Side-chain swaps in a minibinder against asparagine synthetase B

A loop tyrosine, with binder side chains gathered around it, marked the site on asparagine synthetase B from Flavobacteriales. The structures and outcomes here were all computed, and none was checked by experiment.

Target sequence: MNILNIKKITLLLLLMPLFIQAQNFSNLDKSPMDQAKYPTSNRITKKVAIITYSRPQLKGRSFNDIVPQNKVWRTGANEATQVRFFSDVEINQTIIPAGDYTIFTIIDKEEITFIINTATNIWGAYSYKSDNDALRFKVPINKVKKSLEALSIAFNEEKGLPSIHFGWENVRFKIPFKVL

Starting binder, 67 residues: QEKLSEEALSELSPNKQQQFQDLMDAVKNGKATMSPDKVFHEFFVDQDVSKKSLKELKKYFLRYVNS

That tyrosine, target Y126, lay against binder L23, A26, M34 and V39, while binder T33 and E42 hydrogen-bonded to its backbone. Binder F43 rested on target W123, and binder K16 and D46 formed salt bridges with target D29 and R74, respectively.

Variant 1. When A26R/D46Y was introduced into the starting design, predicted binding declined sharply. Binder A26, in helix 2, had touched target Y126, and the binder's loop residue D46 had paired with target R74. The variant could not be placed reliably, so crowding at the tyrosine and loss of the charge pair were only plausible causes.

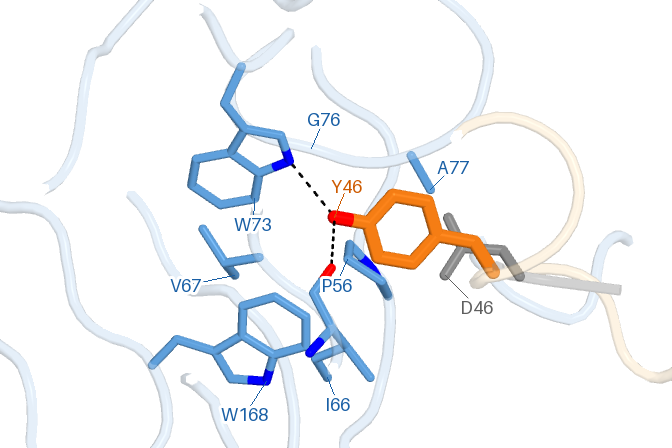
Binder D46Y near target P56, I66 and W73, with the old side chain gray, the new one orange and target residues blue. The close-ups each come from a single predicted structure, whose polar contacts are dashed; the discussion ignores those that don't recur across predictions.

Variant 2. With L23F/A32G/D46L, modelled binding suffered badly. Binder L23 had leaned on target Y126, which binder A32 only grazed. No trustworthy arrangement emerged, but leucine at 46, though close to aspartate in shape, had no charge to offer target R74.

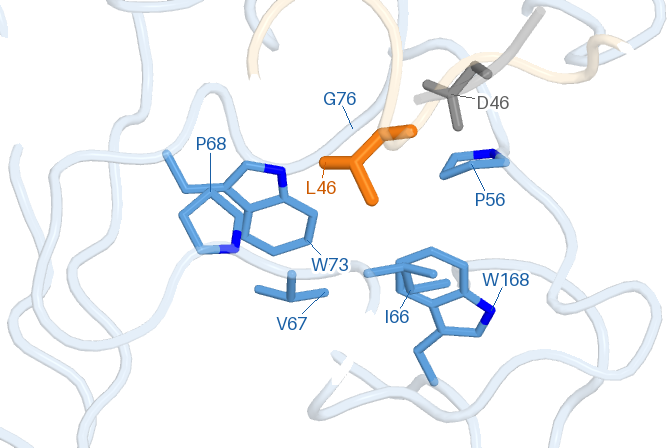
Binder D46L near target P56, I66 and W73.

Variant 3. Once Q19K/K38D/L54V was made, the binder was predicted to grip far more tightly, and this became the running best. In helix 3, binder K38 had sat near the like charge of target K71; aspartate replaced that repulsion with a salt bridge. Binder K19 settled against target W123, which glutamine had only brushed, while position 54 made no lasting contact. Binder L23 also reached target W123, and binder T33 lay against target Y128. The charge reversal was an appealing explanation, though it was not tested alone.

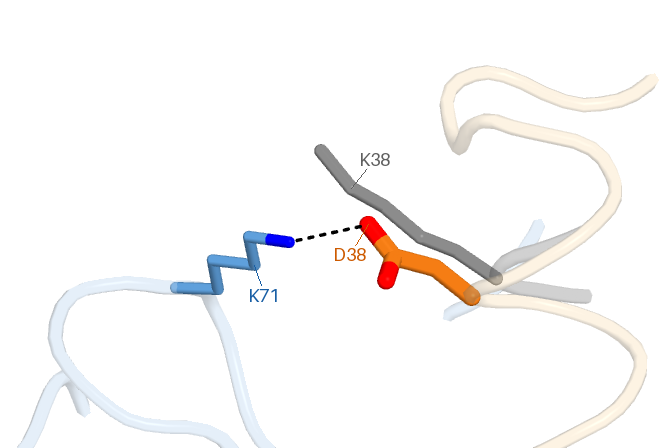
Binder K38D beside target K71.

Variant 4. The L23D/M34I/D46I variant was expected to bind much less tightly than the running best. Binder L23 had contacted target W123 and Y126, binder M34 had covered target A125 and Y126, and binder D46 by now bridged target R61 and R74. The new complex was uncertain, but putting a charge among aromatic rings while removing one beside arginines probably suited neither patch.

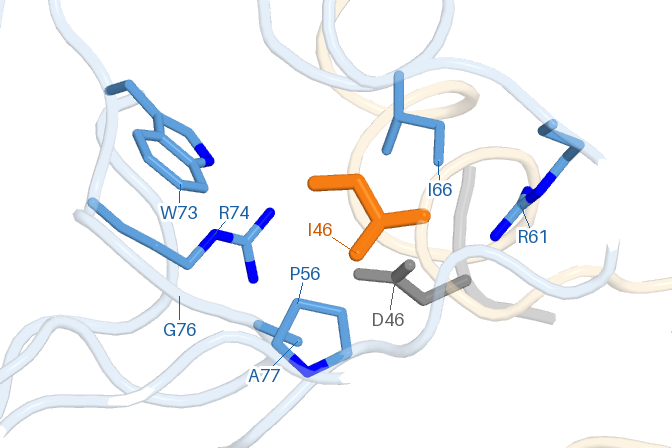
Binder D46I near target R61, R74 and A77.

Variant 5. In A32S/D38L/D46K, the computed association was far weaker than in the running best. Binder A32 had been marginal, but the other swaps removed the acids paired with target K71, R61 and R74. Lysine at 46 may also have repelled those arginines, although there was no dependable structure to show it.

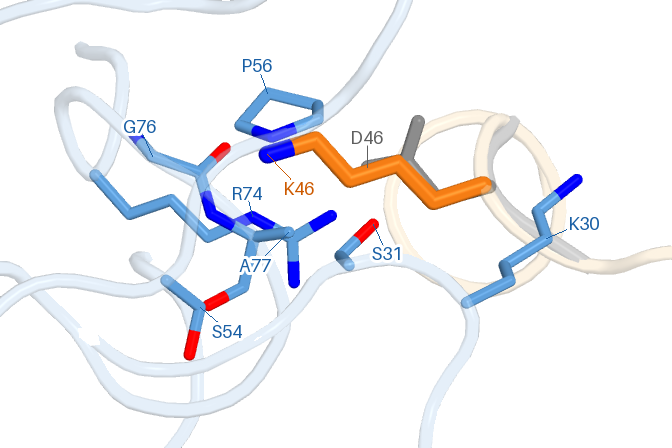
Binder D46K, laid onto the earlier design's pose, near target K30, R74 and A77.

Variant 6. When V39A/H41K went into the running best, predicted binding improved, and both swaps were carried forward. Alanine at binder 39 withdrew to the edge of target Y126, and lysine at 41 gave up histidine's faint contact with target D65 and I66. Binder D46 gained contact with target A77 and binder Q47 hydrogen-bonded to target N78, while binder L23 and E42 came away from target W123. Neither new side chain added a contact, so the benefit may have come from a small resettling of helix 3 and the following loop.

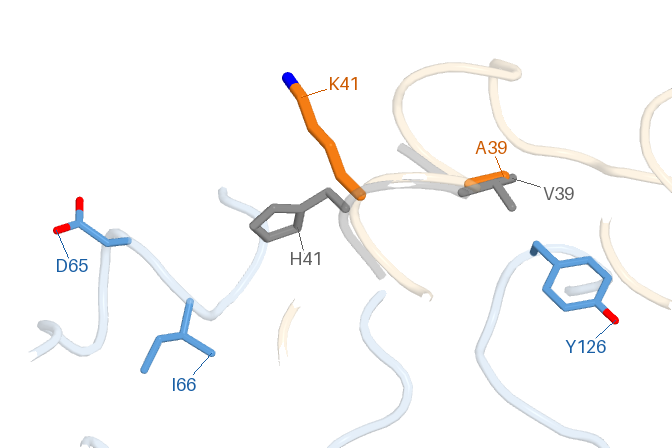
Binder V39A/H41K with target D65, I66 and Y126.

Variant 7. With T33N/V45I/Q47M, predicted binding suffered heavily. Binder N33 kept the backbone pairing with target Y126 but lost threonine's additional hydrogen bond there and its packing against target Y128. Binder I45 met target R61 and I66 as valine had, whereas binder M47 dropped the bond to target N78. The lost polar contacts plausibly outweighed a closer fit of binder A32 against target Y126.

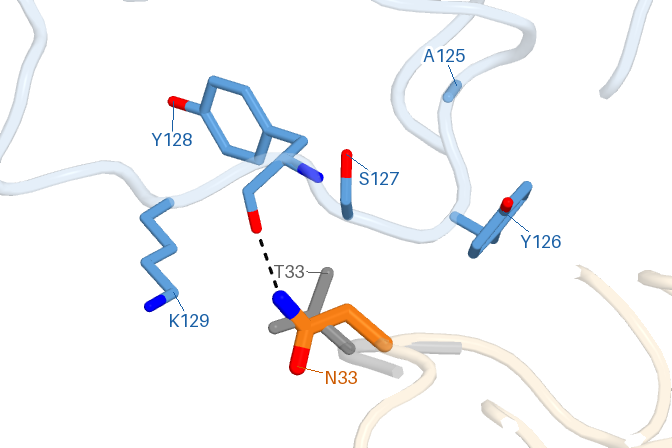
Binder T33N beside target Y126, S127 and Y128.

Variant 8. Once E42R/F43Y/D46I was made, the modelled grip was far looser than the running best's. Binder E42 had nestled against target R74 and G124 while hydrogen-bonding to the backbone of target A125 and Y126, an acceptor role that arginine would fill poorly. Binder F43 had lain on target W123, and binder D46 had paired with target R61. With no reliable placement, the damage could not be apportioned.

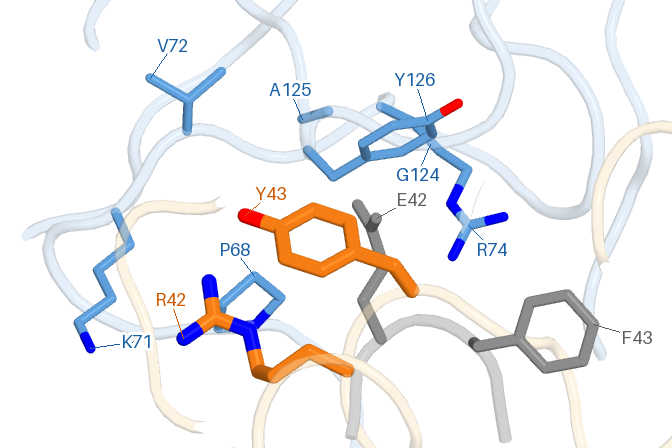
Binder E42R/F43Y near target R74, G124, A125 and Y126.

Variant 9. Q47M/K51D/V54L was predicted to bind much less tightly than the running best. Methionine at binder 47 traded the hydrogen bond to target N78 for contact with target W123; positions 51 and 54, in helix 4, stayed clear of the interface. Binder E42 exchanged packing for a salt bridge with target R74, and binder D48 paired with target K30. These mixed changes did not readily explain so large a drop.

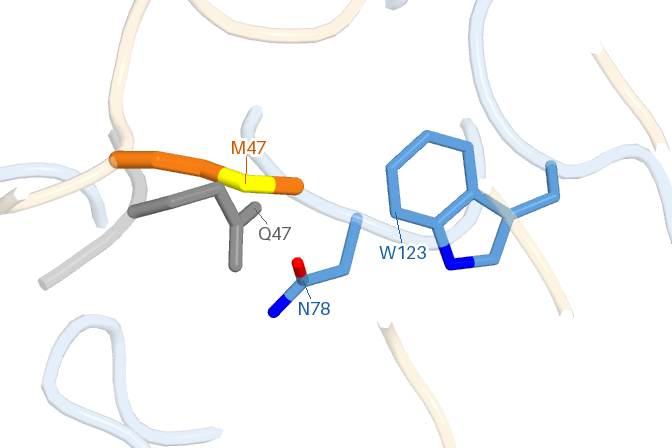
Binder Q47M with target N78 and W123.

Variant 10. In D38G/Q47R, the predicted hold on the target was far weaker than in the running best. Glycine erased the salt bridge to target K71 and may have loosened helix 3. Binder R47 lost the bond to target N78 and merely skimmed target K30, while binder D46 slipped off target A77. Either swap could have been costly.

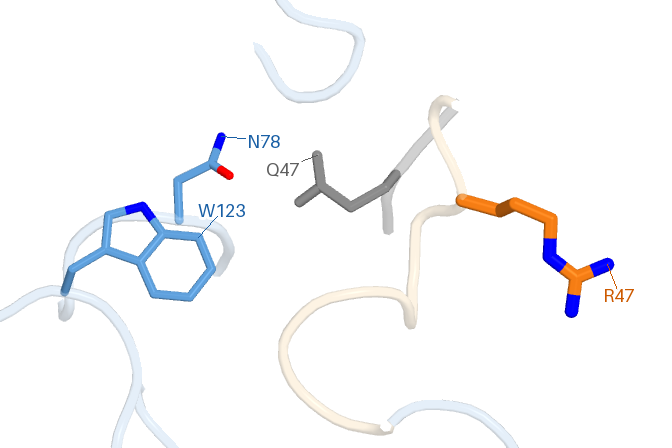
Binder Q47R with target N78 and W123.

Variant 11. When K19F/E42K was introduced, computed binding fell steeply. Binder K19 had rested on target W123, and binder E42 had engaged the backbone of target A125 and Y126. No convincing complex resulted. Like arginine before it, lysine at 42 could not accept hydrogen bonds and would have brought positive charge toward target R74.

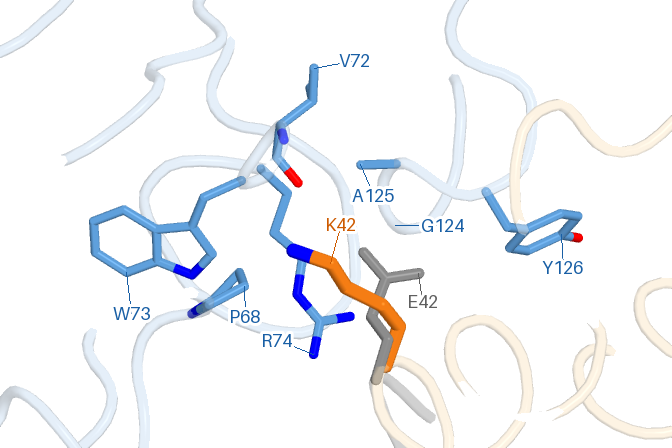
Binder E42K, laid onto the earlier design's pose, near target R74, A125 and Y126.

Variant 12. With V49P/L62K, modelled binding suffered. Neither binder position held a steady target contact before or after. Elsewhere, binder D46 left target R61 for target K30 and the like-charged D29, and binder D38 and V45 lost their packing against target K71 and I66, although binder K41 gained a bond to the backbone of target D65. Proline may have reshaped the loop carrying D46.

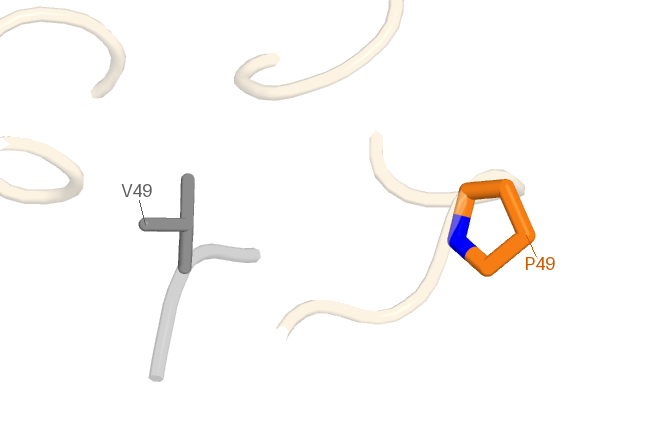
Binder V49P, with the old binder laid onto the new pose and no target residue close enough to draw.

Variant 13. Once L23I/A26S/A32S was made, the expected grip was much looser than the running best's. Binder I23 stayed on target Y126, binder S26 let go, and binder S32 bonded to the tyrosine's backbone. Binder A39 and E42 also closed on it, but binder T33 lost its hydrogen bonds there, as did binder K16 with target N78. The new contacts apparently made poor substitutes.

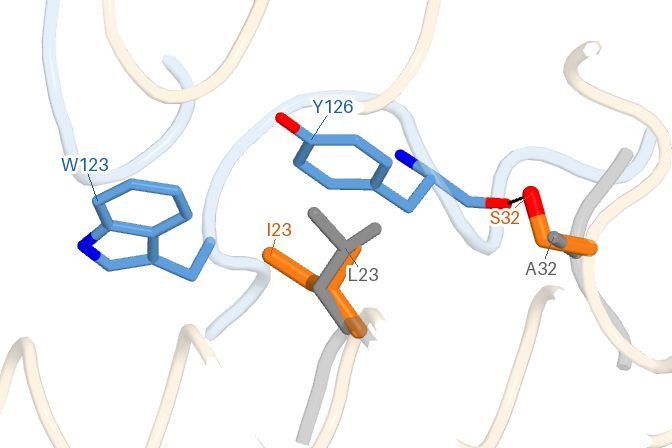
Binder L23I/A32S with target W123 and Y126.

Variant 14. K16Q/V45P was predicted to bind far less tightly than the running best. Binder K16 had engaged target D29 and N78, while binder V45 had touched target I66 and hydrogen-bonded through its backbone to target R61. The new geometry was unresolved, but glutamine lacked the charge for a salt bridge, and proline likely distorted the end of helix 3.

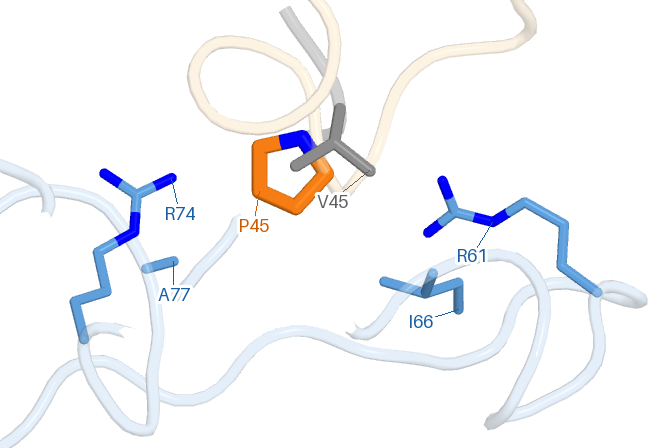
Binder V45P near target R61, I66 and R74.

Variant 15. In L23M/A26L/A39L, the modelled association was far weaker than in the running best. The new side chains all reached target Y126, but the binder shifted. Its T33 lost the hydrogen bonds to target Y126, and its K16 the bond to target N78; fresh polar contacts with target Q57, D65 and R74 did not compensate. Added bulk around the tyrosine probably pushed the binder out of register.

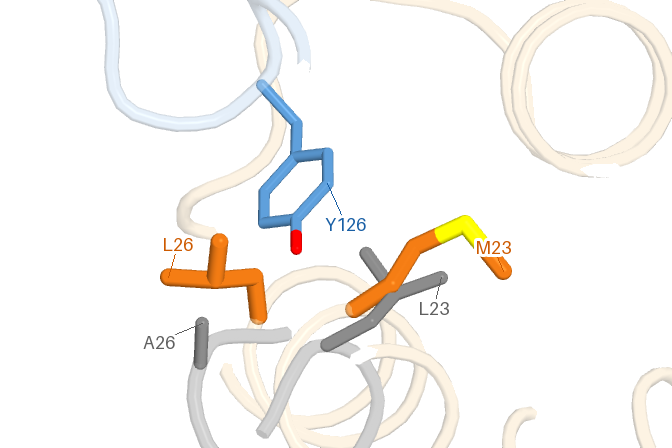
Binder A26L/L23M around target Y126.

The best design overall was variant 6, which carried Q19K/K38D/V39A/H41K/L54V and was predicted to bind far better than the start.

Final sequence: QEKLSEEALSELSPNKQQKFQDLMDAVKNGKATMSPDDAFKEFFVDQDVSKKSVKELKKYFLRYVNS

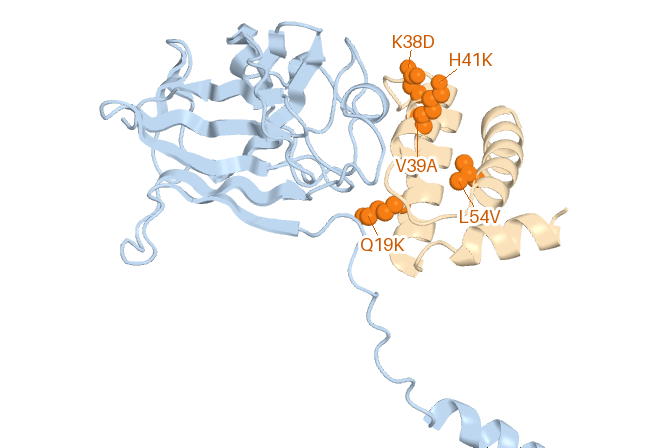
The final complex, with the target pale blue, the binder pale orange and side chains that differ from the start as orange spheres.

The predictions favored a snug, uncrowded seat for target Y126: hydrophobic binder L23 and M34, small alanines at 26 and 39, and T33 bonded to the target backbone. Binder K19 and F43 supplied a long chain and a ring against target W123. Acids were preferred at binder 38, 42 and 46, facing target K71, the A125 and Y126 backbone, and R61, respectively. Binder K16 offered a positive charge to target D29 and joined binder Q47 in hydrogen-bonding to target N78, while binder V45 covered target I66. Although the swaps always came in groups, the predictions argued against removing those acids, replacing K16, T33 or Q47, adding bulk or charge around the tyrosine, and putting proline near the end of helix 3.